We begin with a helical minibinder of 83 residues, modelled with its first two helices resting against the target, a ferritin-like domain-containing protein. All the structures and outcomes that follow are computed predictions, untested by experiment.

Our target: MTVKTLKDLFIHSLSDVYSAEKQLTRALPRLARAATTPELRQAFEQHLEETQGQIERIDRLMENSELRLKRVKCVAMEGLVEEGREQIDEIEKGAVLDAALIGAAQKVEHYEIATYGTLCALAKQLGLDEAAKLLDETLQEEKATDQKLSKLALQQVNEKLAA

Our starting design: QSFVEILEEQIQGFAETGFDYHDNRDAELWKEYEEFRAKYGGDPEAMAAFEKKFDAAIAENDEGMAAFLAELDRLYDQLAALQ

Modelled complex:
Amino acid sequence: MTVKTLKDLFIHSLSDVYSAEKQLTRALPRLARAATTPELRQAFEQHLEETQGQIERIDRLMENSELRLKRVKCVAMEGLVEEGREQIDEIEKGAVLDAALIGAAQKVEHYEIATYGTLCALAKQLGLDEAAKLLDETLQEEKATDQKLSKLALQQVNEKLAA
Amino acid sequence: QSFVEILEEQIQGFAETGFDYHDNRDAELWKEYEEFRAKYGGDPEAMAAFEKKFDAAIAENDEGMAAFLAELDRLYDQLAALQ
């Protein structure tokens, strides 16, 4: 697809993040199983449910508009997911793997924060007010997940210092 | 090695195989899509027919992944009940 207009960019970027969310739904169960800390496992499981809802939100956006997604595989998320897989394969299950998983997950969240922030701005520029509202809901969810992961990372540091 | 330990190892093998299978299938489908688009992207009728098959195959793999995850959860629940 040749991207020439802001509308083309919006559709491409939305298609890209749709792929990213789908990839994440496959990756999160593996991350949850790899986590040792119950709170970290629960965070991944909760975020899987949120991610499924975010996919459905994009589906509703498409149903209610003239916009149609293109078939795109998000290269950025593919790389982020692969790094998470490599950490599970290379690091022994336990506190060190948990720390690595938190870092990998935060990279994912920051990718999504940047992506949804851009999508919101594009939607507003295009006068797509309902799309901007729905995408902002997802943006706020990703920011909240990032904050939760930062808190879990701090707990990991505190536990190591207490040992 | 106890029965529970043997069962746990089998569940872990099932999990590893299932994650790899669905990830590899997704990668395979996307490779086929990109190769087809590179060769036939200028033919709208060929692309439409292929994309219909591609969408169906992606959906089938996604549904298979969901079924795999449900079975994996069931197996871990059974393992937990033995402990």

The target offers a positively charged surface, with Lys22, Arg26, Arg30 and Arg33 on a helix around Pro29, and Arg71, Val72 and Lys73 in a loop. The binder meets it with acidic and hydrophobic side chains. Each candidate is built on the best design so far, the reference, and compared with it.

We first change the binder's Leu69, in helix 2, to get the Leu69Ile variant, which is predicted to associate less readily than the reference. Either side chain rests on the target's Pro29, but elsewhere the binder's Asp26 loses its packing against target Arg26. Isoleucine branches nearer the backbone, which may disturb the fit.

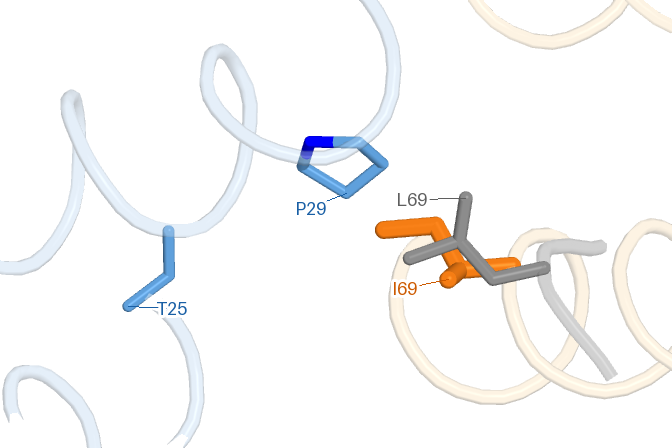
Leu69Ile beside target Thr25 and Pro29, with the old side chain gray, the new one orange and target residues blue. The close-ups each come from a single predicted structure, whose polar contacts are dashed; the text goes by what most predictions agree on, which may be fewer bonds.

Candidate Glu51Tyr, also in helix 2, shows a large loss in predicted affinity. Glutamate both packs against the target's Arg71 and forms a salt bridge with it. Tyrosine keeps only the packing, suggesting that the charge matters here.

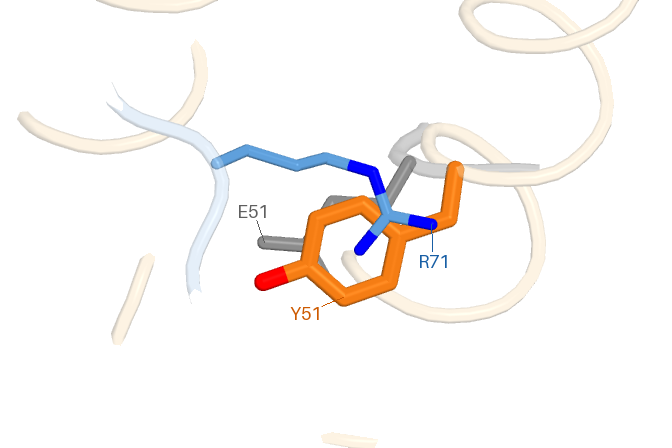
Glu51Tyr with target Arg71.

The binder bearing Tyr33Ile, in helix 1, is expected to engage the target about as tightly as the reference does. The tyrosine lies against target Arg71, which isoleucine hardly reaches, so that contact seems dispensable. We keep the reference.

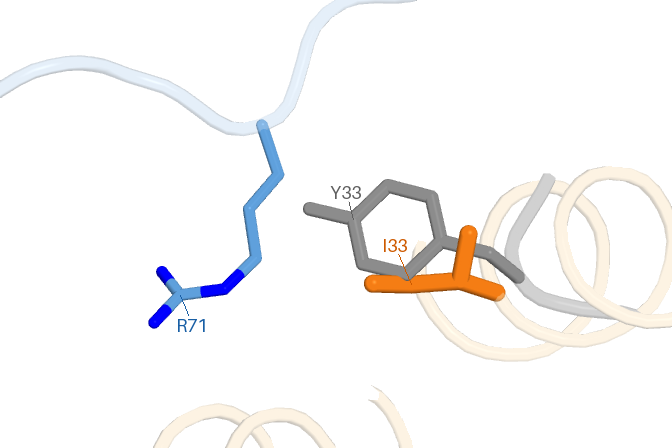
Tyr33Ile with target Arg71.

The bottom line on Asp26Glu, in helix 1, is poorer predicted binding. Aspartate packs against target Arg26 and pairs with both it and Lys73. Glutamate retains only the salt bridge to Arg26. The charge is the same, so the extra length probably places it less well.

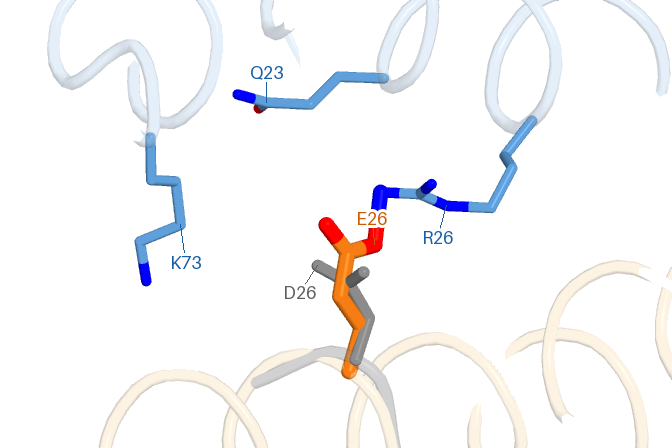
Asp26Glu among target Gln23, Arg26 and Lys73.

Next comes the variant combining Asp55Asn and Asp73Ser, which is modelled as associating far less readily. These helix 2 aspartates form salt bridges with target Arg71 and Arg33, respectively. With both neutralized, no reliable placement of the binder emerges. Lost charge pairing is a plausible cause, though we cannot apportion the blame.

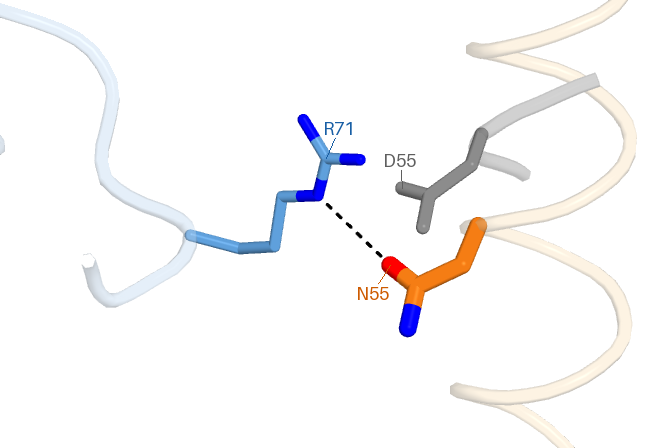
Asp55Asn with target Arg71.

Candidate Asp23Glu, in helix 1, brings a gain in predicted affinity. Aspartate only grazes target Arg26 and Arg30, whereas glutamate forms a salt bridge with Arg26, presumably thanks to its longer reach. That appears to outweigh the loss, elsewhere, of the bridge from binder Asp73 to target Arg33. Glu23 is carried forward in a new reference.

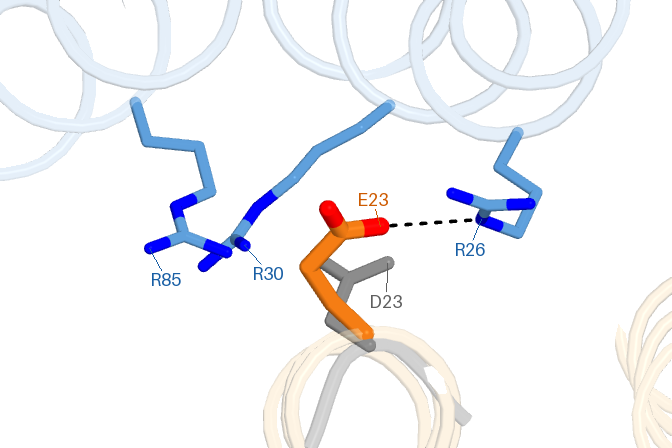
Asp23Glu among target Arg26, Arg30 and Arg85.

The binder bearing Glu23Lys and Tyr33Ser is predicted to engage far less tightly, and its position becomes uncertain. Lysine puts a positive charge where glutamate paired with target Arg26, and serine removes the ring that lay against Arg71. Since position 33 tolerated isoleucine, I suspect the charge reversal, but this pair cannot establish that.

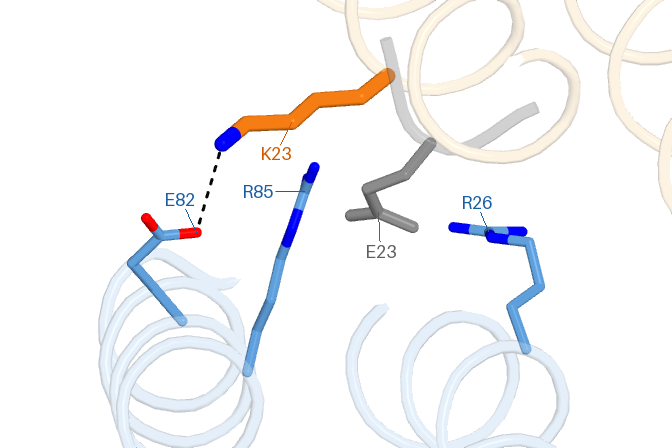
Glu23Lys among target Arg26, Glu82 and Arg85.

For Glu16Ser with Tyr33Phe, both in helix 1, the verdict is essentially unaffected binding in the prediction. Glu16 pairs with target Arg30 but also sits near the target's negative Asp89. Serine scarcely contacts Arg30, so an attraction and a repulsion may disappear together. Phenylalanine packs against Arg71 as tyrosine does. Neither change is kept.

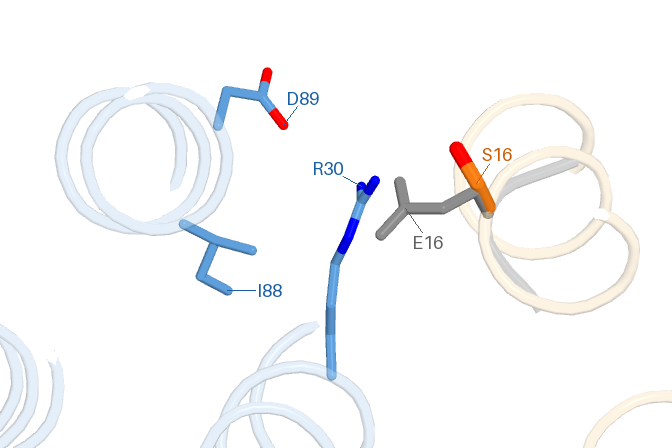
Glu16Ser among target Arg30, Ile88 and Asp89.

Now take the Trp30His variant, in helix 1, which is expected to associate far less readily. Tryptophan spreads its broad ring system across the target's Arg71, Val72 and Lys73. With the smaller histidine, the binder adopts a different pose and this position lands on Pro29. The tryptophan seems to anchor the binder at the loop.

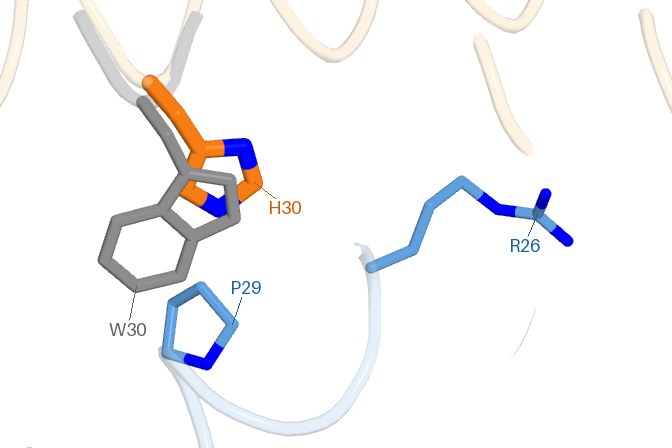
Trp30His near target Arg26 and Pro29, with the old binder laid onto the new pose.

Candidate Glu51Gln with Leu69Tyr shows a large drop in computed affinity. Glutamine still packs against target Arg71, but a hydrogen bond replaces the salt bridge. Tyrosine keeps leucine's contact with Pro29 and adds a hydrogen bond to the backbone of target Arg26. The result fits a need for charge at position 51, although the bulkier tyrosine could also contribute.

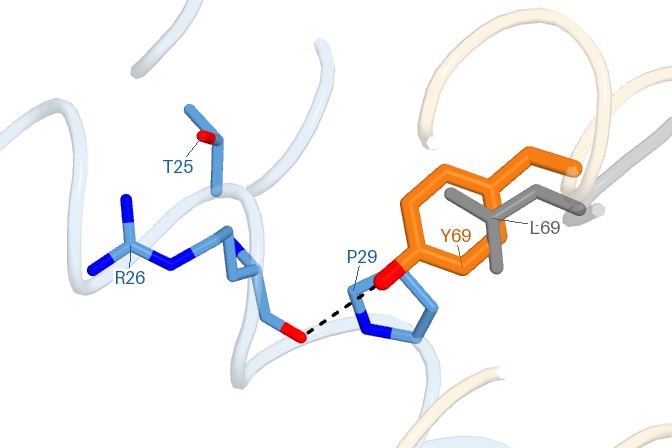
Leu69Tyr beside target Thr25, Arg26 and Pro29.

The binder bearing Met65Phe and Tyr76Gln, both in helix 2, is predicted to engage more tightly than the reference does. Methionine packs against target Arg26, while phenylalanine's flat ring covers Pro29 as well. Glutamine trades tyrosine's packing on target Arg33 for a hydrogen bond. Other binder residues gather around that arginine: Gln12 hydrogen bonds to it, and Ala15 and Leu72 pack against it. Binder Asp26, meanwhile, loses its bridge to target Lys73. Either change could be responsible for the gain, and both enter the new reference.

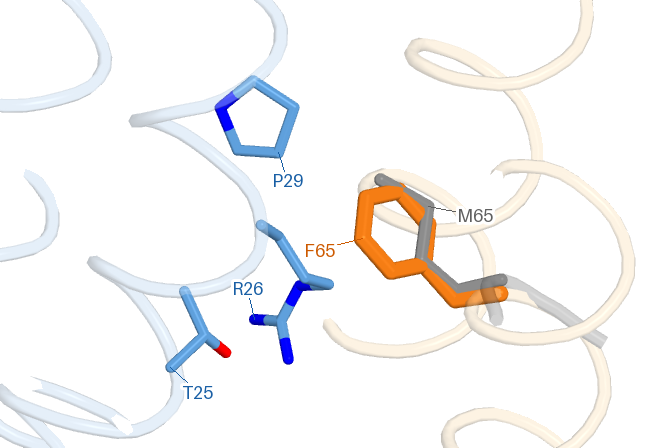
Met65Phe beside target Thr25, Arg26 and Pro29.

The bottom line on Glu23Asp with Trp30His is much poorer predicted binding. The pose shifts, so that position 23 leaves target Arg26 to pair with Lys22 and Arg71, while histidine lies on Arg26, away from the loop. New salt bridges evidently need not mean a better design. Trp30His alone displaced the binder earlier, making it the likelier cause.

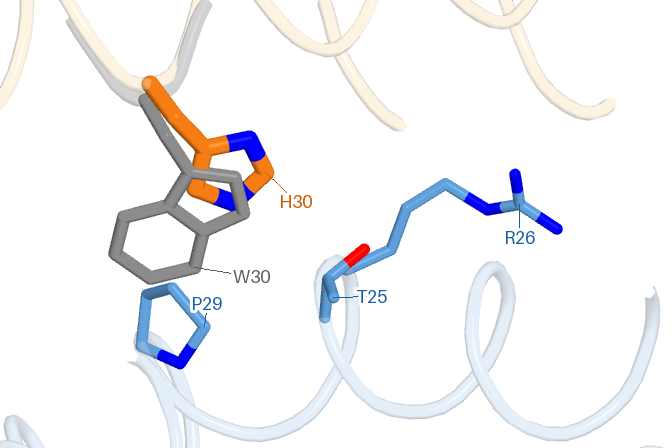
Trp30His near target Thr25, Arg26 and Pro29, with the old binder laid onto the new pose.

We turn to the variant with Ile11Ala and Phe65Met, which is modelled as associating less readily. Ile11, in helix 1, only brushes target Arg33, and alanine makes no consistent contact. Methionine keeps Arg26 but gives up Pro29. Binder Asp26 regains target Lys73, while Gln76 loses its hydrogen bond to Arg33. This supports phenylalanine at position 65 without isolating its effect.

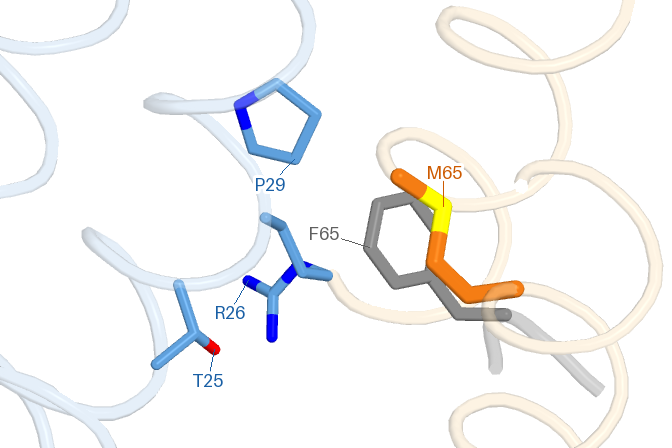
Phe65Met beside target Thr25, Arg26 and Pro29.

Candidate Trp30His, now made alone on the current reference, gives a loss in predicted affinity. Again the pose changes, and histidine sits on target Pro29 instead of the loop. The penalty is less severe than before, for reasons the contacts do not reveal.

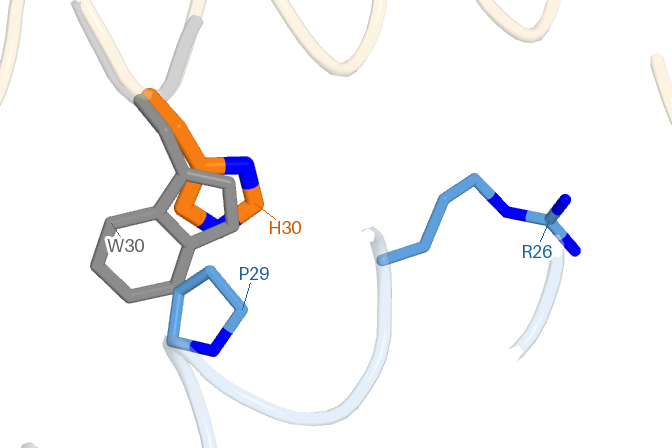
Trp30His near target Arg26 and Pro29, with the previous binder superimposed on the new pose.

The binder bearing Asp26Leu and Trp30Phe is expected to engage far less tightly. Leucine packs against target Arg26 but cannot form aspartate's salt bridge. Phenylalanine, like histidine, ends up on Pro29 in an altered pose. Perhaps a smaller aromatic ring cannot hold the loop, though the missing charge may matter too.

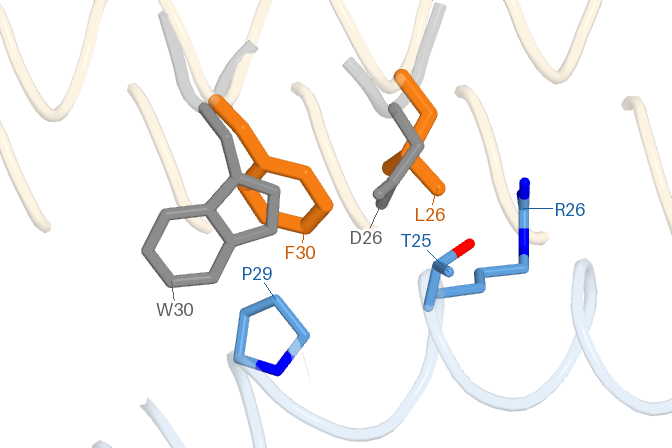
Trp30Phe and Asp26Leu near target Thr25, Arg26 and Pro29, with the old binder laid onto the new pose.

Our best design therefore carries Asp23Glu, Met65Phe and Tyr76Gln. It is predicted to bind better than the starting design, with a confidently modelled interface.

Its sequence: QSFVEILEEQIQGFAETGFDYHENRDAELWKEYEEFRAKYGGDPEAMAAFEKKFDAAIAENDEGFAAFLAELDRLQDQLAALQ

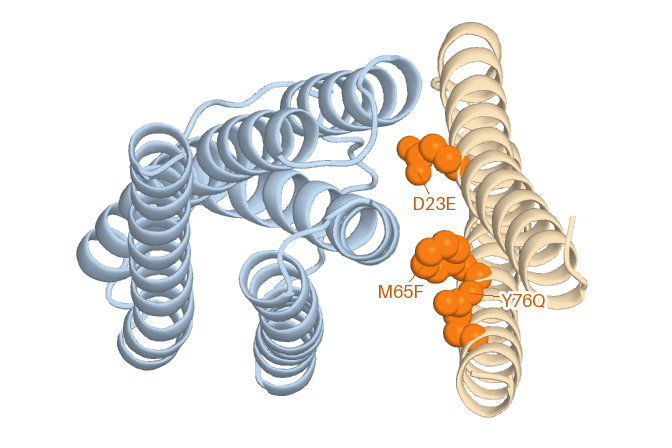
The final complex, with the target pale blue, the binder pale orange and side chains that differ from the start as orange spheres.

So what does this target want? At its loop, the predictions favor a binder with tryptophan at position 30 and acidic partners for Arg71, namely Glu51 and probably Asp55. Binder position 33 is more forgiving, accepting isoleucine or phenylalanine. Around the target's Arg26, they favor acids of suitable length, the longer glutamate at binder position 23 and the shorter aspartate at 26. Over the target's Pro29 they favor Leu69 and probably Phe65, the latter adopted together with Gln76, a hydrogen bond partner for target Arg33. They argue against shrinking the tryptophan, branching position 69 near the backbone, and neutralizing or reversing the acids that face Arg26 and Arg71.